# Substitutions in a nanobody against a winged helix-turn-helix regulator

The target was a winged helix-turn-helix transcriptional regulator from Micromonosporaceae.

Target sequence: MHSFQRVYDAVRLCGHRWSLEILTALQQGQPMRFTDLLHTISPAPSSKSLNEALRRLQEHGLVGHVEGTEGSRYALTEAGEELLPVLMSFLADLGQWLDTYGDETSQPSANNRTRP

Starting nanobody, numbered sequentially along the chain: QVQLQESGGGLVQAGGSLRLSCAASGGTSRIYAMAWFRQAPGKAREFAAGILKRSDYTDYEDSVKGRFTISRDNAKNTMYLQMNSLKPEDTAVYYCAAKVSSTRTVSFTEDSLDYWGKGTQVTVSS

Computed backbone of the complex, before any changes:
């Protein structure tokens, strides 16, 4: 029996708005406060959008907290830390594919402009 | 299955320095965070310093901040505590502890840490 459902669920989670930006920001290996994330991510999300994205990543076990004497900060969980190299390798390959074919597959009638 | 072994304790004069080591073995790839706790005679075991394995995040209890520095060498699976400007009230058994498999929140409380060493005695004389 072949099922892609688990893979679809993982791709959907990673493809939600701000998910990649949050995971990448936390990849630096430094836990961050909410306001640090707002200021690190460019273009900046609204506070509501950032909260929703963080909640989603926390619900799926990729983001958690470190609670220290100076307060709480967001951090990647063990699962998030192990996912991130896999994800980044895939995204790099996808990016190369998109550099070659992306305009042709996503812009069905732009009509002029092929890039070099 | 993580095993922790402290070393480096001993007797030192007030104002002196010691460096503690904690060597980790057995399943060390699952370690997410490590910490030093200490237990003075007749007192509860209390957090002193903590560090994450895969970031530069550190945390210190207020009474040791500025005097103690926690660090790690991931290639050797070893955590260190550099203790400077030691005071008689730093006299305690120092315990290494580790947290594995973090899924939501990591805190440096006794209840959140999964594995503990047997401790090493630090005695600071006047």
């Amino acid at each position: 029996m072949h099922s892609f459902q688990r893979v679809y669920d993982a791709v959907r989670l990673c493809g939600h708005r701000w998910s990649l930006e949050i995971l990448t920001a936390l990849q630096q290996g430094q836990p961050m406060r909410f306001t640090d994330l707002l200021h690190t991510i460019s273009p900046a999300p609204s506070s509501k959008s950032l909260n929703e994205a963080l909640r989603r990543l926390q619900e799926h076990g990729l983001v958690g907290h470190v609670e220290g004497t100076e307060g709480s900060r967001y951090a990647l969980t063990e699962a998030g830390e192990e996912l991130l190299p896999v994800l980044m390798s895939f995204l790099a390959d996808l990016g190369q594919w998109l550099d070659t074919y992306g305009d042709e597959t996503s812009q069905p009638s732009a009509n002029n402009r092929t890039r070099p | 299955q993580v095993q922790l072994q402290e070393s480096g304790g001993g007797l030192v004069q007030a104002g002196g320095s010691l460096r503690l080591s904690c060597a980790a073995s057995g399943g060390t790839s699952r370690i997410y965070a490590m910490a030093w706790f200490r237990q003075a005679p007749g007192k509860a075991r209390e957090f002193a310093a903590g560090i994450l394995k895969r970031s530069d995040y550190t945390d210190y209890e207020d009474s040791v901040k500025g005097r103690f520095t926690i660090s790690r060498d991931n290639a050797k699976n070893t955590m260190y505590l550099q203790m400077n400007s030691l005071k008689p009230e730093d006299t305690a058994v120092y315990y290494c502890a580790a947290k594995v498999s973090s899924t939501r929140t990591v805190s440096f409380t006794e209840d959140s840490l999964d594995y503990w060493g047997k401790g090493t005695q630090v005695t600071v004389s006047s």

All structures and binding outcomes here were predicted by computation, and none was measured.

1. The first step combined Ser102Asn and Ser107Arg in the nanobody's CDR3. Ser102 had shared a backbone hydrogen bond with target Glu78, while Ser107 had only grazed target Glu67. The modelled interface improved, and this design became the baseline. Asn102 kept the backbone bond, although neighbouring Ser101 lost its own. Arg107 lay against Glu67 and formed a salt bridge, a plausible source of the gain, since arginine offers reach and charge that serine lacks.

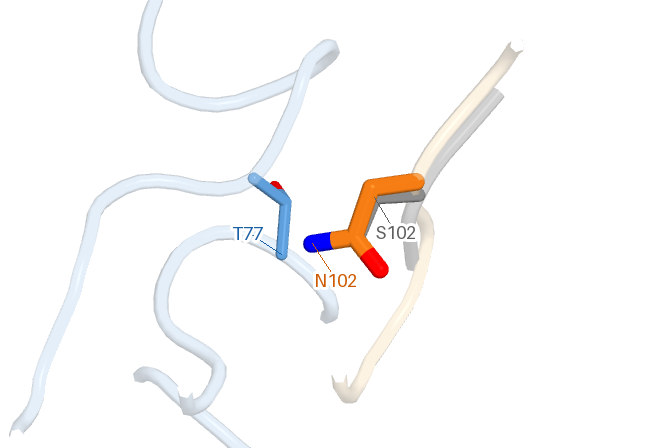
Ser102Asn is shown near target Thr77, with the old side chain gray, the new one orange and the target blue. Each close-up shows one of several predicted models, with close polar atoms joined by dashes; the text goes by what most predictions agree on, which may be fewer bonds.

2. Asp59Asn and Val106Ala came next. In CDR2, Asp59 had touched target Gly68 and hydrogen-bonded to Thr69; Val106 had rested on target Val66 and made backbone bonds with His65 and Glu67. The predicted loss was large, and the baseline stood. No reliable binding arrangement emerged. The neutral amide may have weakened the bonds to the target loop, or alanine may have covered Val66 too poorly.

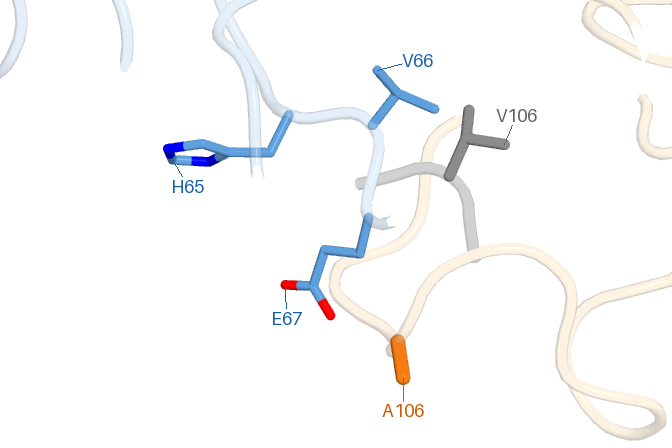
Val106Ala is overlaid on the earlier pose beside target His65, Val66 and Glu67.

3. Tyr32Asp in CDR1 was paired with Thr105Leu. Tyr32 had contacted target Thr77 and hydrogen-bonded to the Leu76 backbone, and Thr105 had lain against target His65 and Glu67. The variant ranked far lower and was dropped. Leu105 preserved both contacts, but Asp32 found no steady partner, and binder Asp56 lost hold of target Gln30. Exchanging an aromatic ring for a short carboxylate near an acidic surface was the likelier cause.

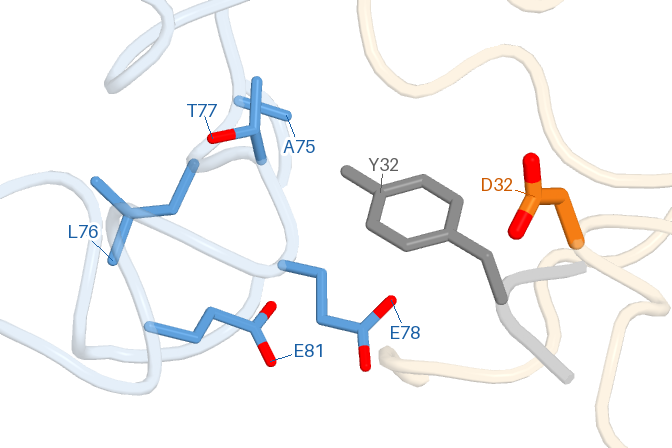
Tyr32Asp is shown with target Leu76, Thr77, Glu78 and Glu81.

4. Arg54His and Arg104Ser replaced two arginines. The first, in CDR2, had formed a salt bridge with target Glu81, and the second a backbone bond with target His65. The modelled interface deteriorated, so neither substitution was kept. In a shifted pose, His54 met target Thr77 and hydrogen-bonded to Glu78, while Ser104 only brushed the target. The new contacts apparently did not repay the lost bridge and backbone bond.

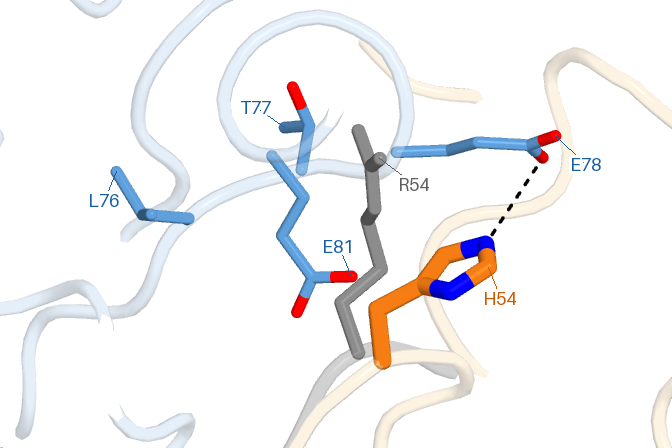
Arg54His appears near target Thr77, Glu78 and Glu81, with the old binder overlaid on the new pose.

5. This step introduced Leu52Tyr, Asn102Trp and Arg104Leu. Leu52 in CDR2 had sat against target Pro31 and Val66, while Asn102 and Arg104 had made backbone bonds with target Glu78 and His65, respectively. A large predicted loss left the baseline in place. The variant could not be placed with confidence, so crowding by the two new aromatic rings remained a conjecture.

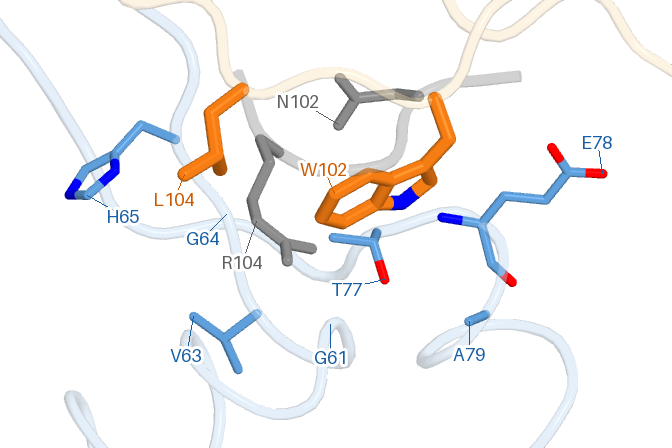
Arg104Leu and Asn102Trp are overlaid on the earlier pose near target His65, Thr77 and Glu78.

6. Asn102Lys, Arg104Gly and Arg107Ser altered the residues bonded to the backbone of target Glu78 and His65 and the one bridged to Glu67. The design ranked lower and was set aside. Both backbone bonds disappeared, and Ser107 touched Glu67 without a salt bridge. CDR3 had probably loosened at several points, with no single substitution clearly responsible.

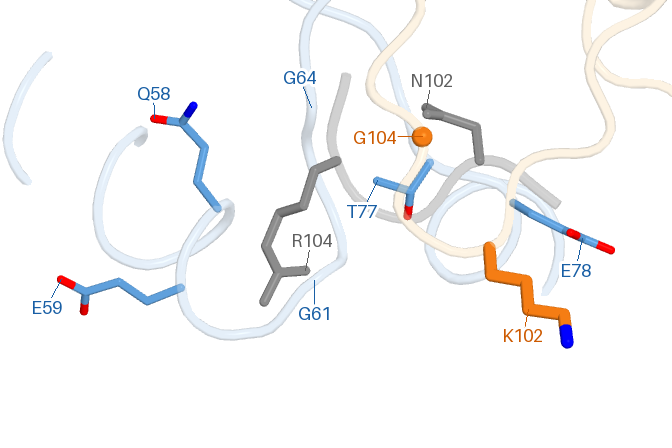
Arg104Gly and Asn102Lys are shown with target Gly64, Thr77 and Glu78.

7. Asn102Trp, Thr103Ala and Arg107Pro were made together. Asn102 had bonded to the backbone of target Glu78, Thr103 had skimmed target Gly61 and Thr77, and Arg107 had paired with target Glu67. The modelled interface deteriorated sharply, and the baseline held. There was no dependable pose to interpret, but proline removed a positive charge and may also have distorted the adjacent backbone pairing.

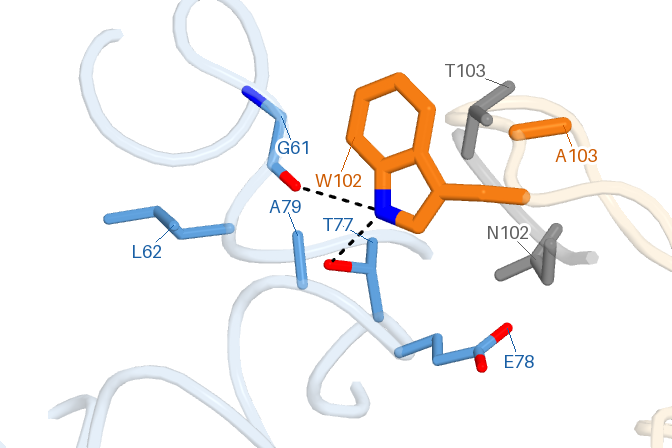
Asn102Trp and Thr103Ala are shown near target Gly61, Thr77 and Glu78.

8. Tyr57Asp accompanied Arg107Ala. Tyr57 in CDR2 had covered target Pro31, Val66 and Arg73, and Arg107 had bridged to target Glu67. Ranking far lower, the variant was discarded. Its placement was uncertain, plausibly because it had given up both a broad aromatic contact and a charge pair.

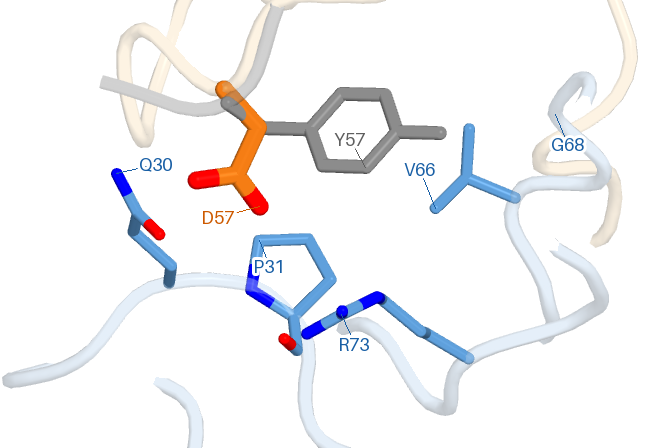
Tyr57Asp is overlaid on the earlier pose beside target Pro31, Val66 and Arg73.

9. Arg104Gly and Thr105Leu were now combined. Arg104 had bonded to target His65 through its backbone, and Thr105 had touched target His65 and Glu67. The result was a predicted gain and a new baseline. Gly104 and Leu105 retained those contacts. Binder Tyr32 moved from target Leu76 and Thr77 to Val66, while binder Asn102 settled against Thr77. A backbone bond needs no side chain, so glycine may have eased the loop's fit while leucine supplied more nonpolar surface. Both substitutions had appeared in lower-ranked designs, which suggested that their companions mattered.

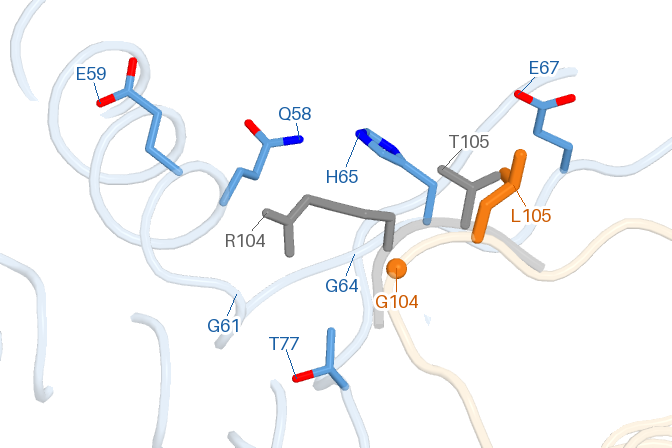
Arg104Gly and Thr105Leu are shown with target Gly64, His65 and Glu67.

10. Arg30Asp and Asn102Tyr followed. Arg30 in CDR1 had formed a salt bridge with target Glu78, whose backbone Asn102 had bonded while touching target Thr77. The design ranked far lower and was not retained. Tyr102 kept its position's contacts and added target Gly64, His65 and Leu76, but Asp30 had no lasting contact. Reversing the charge near Glu78 probably cost more than the added packing returned.

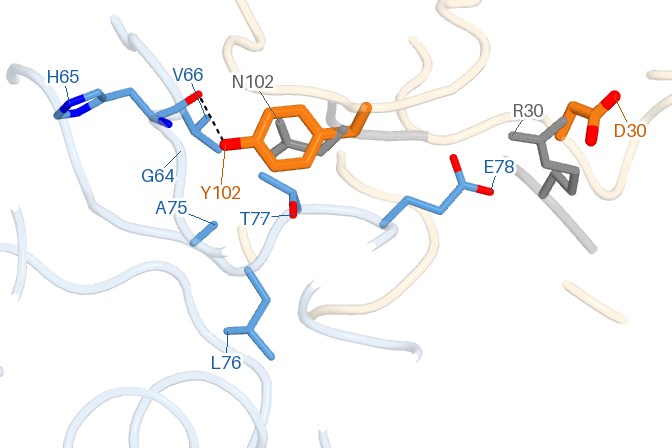
Asn102Tyr and Arg30Asp are shown with target His65, Leu76, Thr77 and Glu78.

11. Ser55Tyr, Tyr57Lys and Arg107Asp spanned two loops. Ser55 had adjoined target Gly29 and Gln30, Tyr57 had covered target Pro31, Val66 and Arg73, and Arg107 had paired with target Glu67. The baseline stayed after a large predicted loss. No trustworthy pose was found, though like charges might have repelled twice: Lys57 near Arg73, and Asp107 near Glu67.

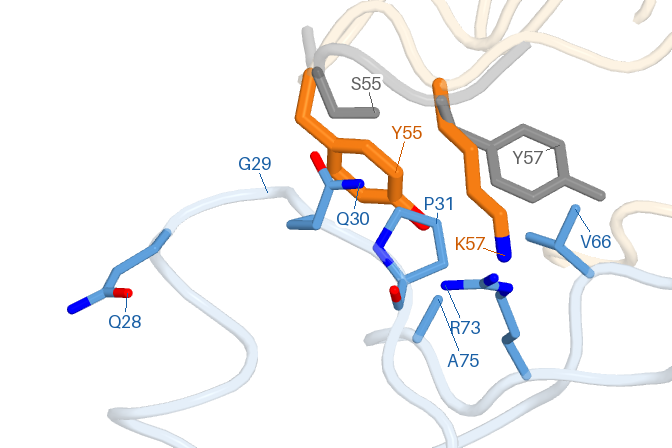
Tyr57Lys and Ser55Tyr are overlaid on the earlier pose near target Gln30, Pro31, Val66 and Arg73.

12. Tyr57Trp and Val106Ala changed two residues that had rested on target Val66. Tyr57 had also met target Pro31 and Arg73, and Val106 had bonded to the backbone of target His65 and Glu67. The modelled interface deteriorated greatly, and the pair was rejected. As in step 2, a design containing Ala106 had no convincing pose. This hinted that valine's branched side chain mattered, although tryptophan's bulk could also have interfered.

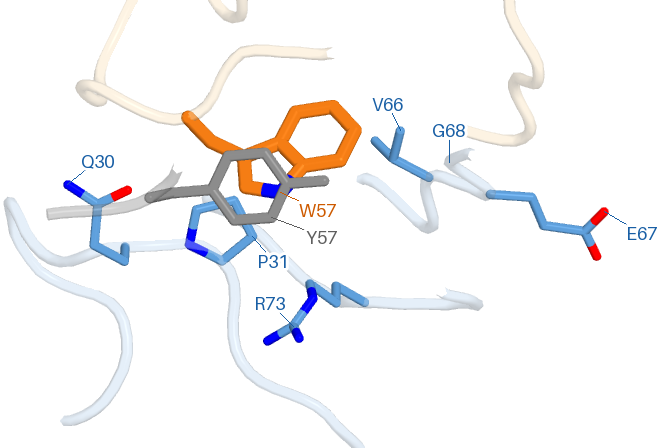
Tyr57Trp is shown beside target Pro31, Val66 and Arg73.

13. Arg54Gly, Asp56Ser and Arg107Glu replaced three charged residues. The arginines had bridged to target Glu81 and Glu67, respectively, and Asp56 had lightly touched target Gln30. This variant ranked far below the baseline, which was kept. Gly54 made no steady contact, Ser56 remained peripheral, and Glu107 lay against Glu67. Losing two salt bridges and bringing two acids together offered a likely explanation.

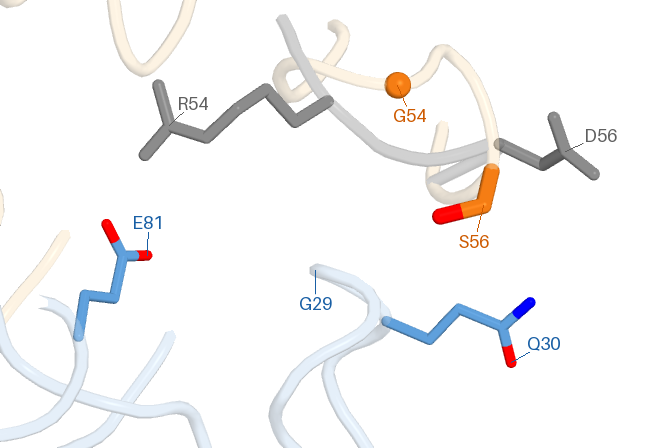
Arg54Gly and Asp56Ser are shown with target Gly29, Gln30 and Glu81.

14. Ser55Leu and Val106Tyr enlarged two side chains. Ser55 had contacted target Gly29 and Gln30, and Val106 had lain along the target strand from His65 to Glu67. The predicted loss was large, and neither was carried forward. The binding geometry was unresolved; either site may have lacked room for the larger residue.

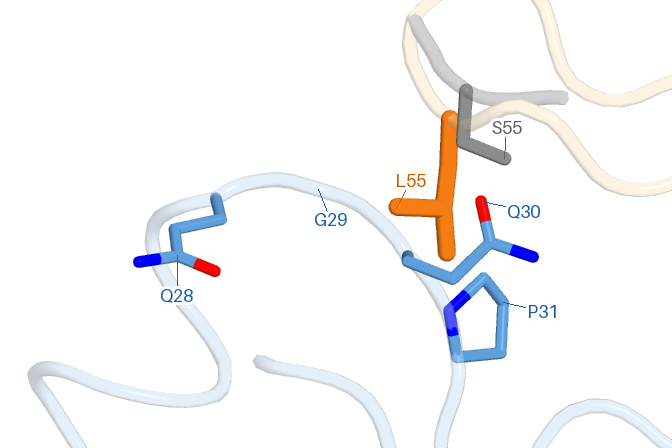
Ser55Leu is overlaid on the earlier pose beside target Gly29, Gln30 and Pro31.

15. Ser55Gln, Ser101Thr and Phe108Leu formed the next step. Ser55 had touched target Gly29 and Gln30, Ser101 had met target Glu78, and Phe108 had grazed target Glu67. The design ranked lower, leaving the baseline unchanged. Gln55 hydrogen-bonded to target Glu81 and the Leu76 backbone, while Thr101 and Leu108 made only marginal contact. Binder Tyr32 and Val106 lost their packing against target Val66, and binder Leu52 moved there from Pro31. The new bonds may have come at the expense of the nonpolar fit.

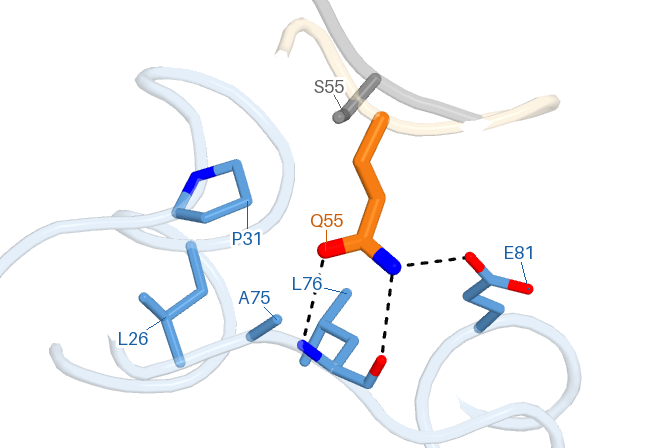
Ser55Gln appears near target Pro31, Leu76 and Glu81, with the old binder overlaid on the new pose.

16. Val100Pro, Ser101Arg and Thr103Asp all lay in CDR3. Val100 had lacked a steady target contact, Ser101 had rested against target Glu78, and Thr103 had brushed target Thr77. The modelled interface improved, and all three entered the baseline. Their contacts were essentially unchanged and did not explain the gain. Proline may have stiffened the loop, or arginine may have complemented the acidic surface, although it formed no salt bridge.

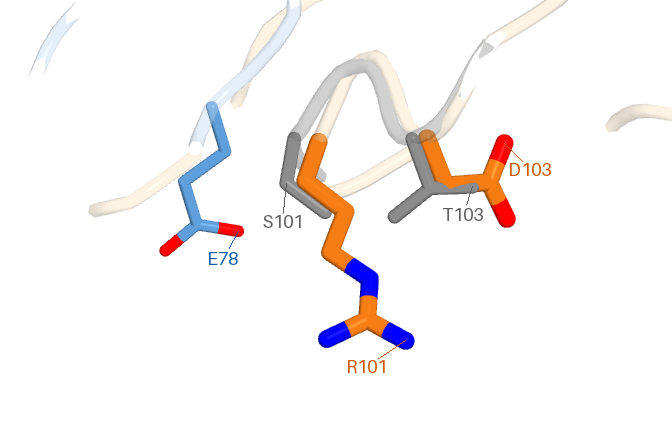
Ser101Arg and Thr103Asp are shown with target Glu78.

17. Ser55Lys was tested with Gly104Arg. Ser55 had touched target Gln30, and Gly104 had made the backbone bond to target His65. A predicted loss followed, and both were dropped. Arg104 kept that bond. Lys55 bonded to the backbone of target Leu26, Gln27 and Gly29 and bridged to Glu81, but binder Arg54 lost its own bridge to Glu81, and binder Asp56 its bond to Gln30. Lysine seemed to displace existing interactions, though the returning arginine may also have contributed.

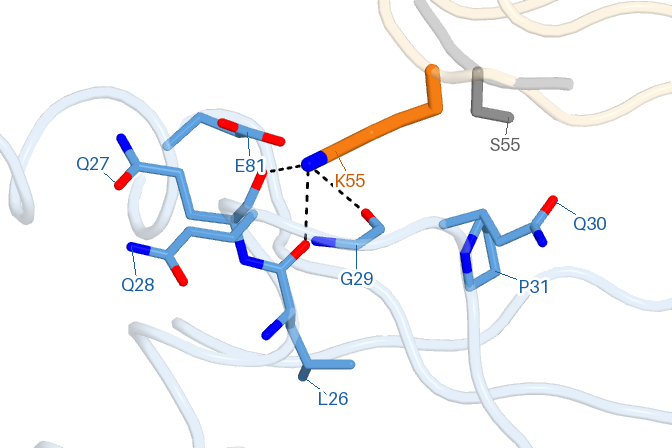
Ser55Lys is shown with target Leu26, Gln27, Gly29 and Glu81.

The best design was the baseline from step 16, which ranked far higher than the start and had a confidently predicted interface. It carried Val100Pro, Ser101Arg, Ser102Asn, Thr103Asp, Arg104Gly, Thr105Leu and Ser107Arg.

Final nanobody: QVQLQESGGGLVQAGGSLRLSCAASGGTSRIYAMAWFRQAPGKAREFAAGILKRSDYTDYEDSVKGRFTISRDNAKNTMYLQMNSLKPEDTAVYYCAAKPRNDGLVRFTEDSLDYWGKGTQVTVSS

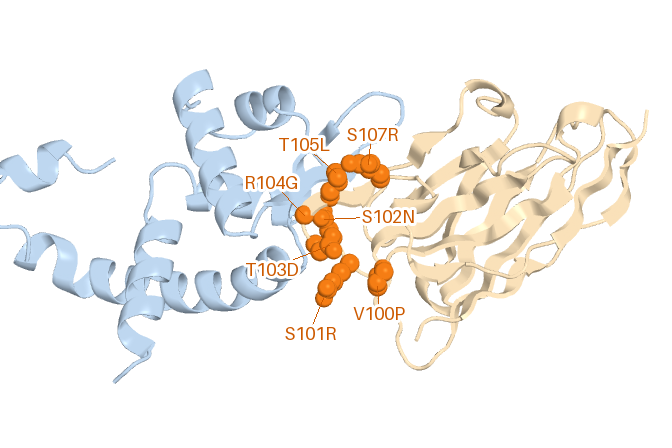
The final complex is shown with the target pale blue, the binder pale orange and the side chains that differ from the start as orange spheres.

For this target, the predictions favored a binder that met exposed glutamates with positive side chains: binder Arg30, Arg54, Lys65 and Arg107 opposite target Glu78, Glu81, Glu70 and Glu67, respectively. They also favored backbone pairing, with binder Gly104 and Val106 along the target strand at His65 to Glu67, Leu105 packed alongside, and Asn102 at target Glu78. Aromatic and aliphatic side chains at binder Tyr32, Leu52, Tyr57 and Val106 covered the target's Pro31 and Val66 patch, while binder Asp59 hydrogen-bonded to target Thr69.

The predictions disfavored designs that put acids at binder positions 30, 32, 57 or 107, resized Val106, or enlarged Ser55 or Asn102. Because substitutions always came in groups, each preference remained an inference. Extra contacts generally brought no predicted gain when established salt bridges or packing were lost with them.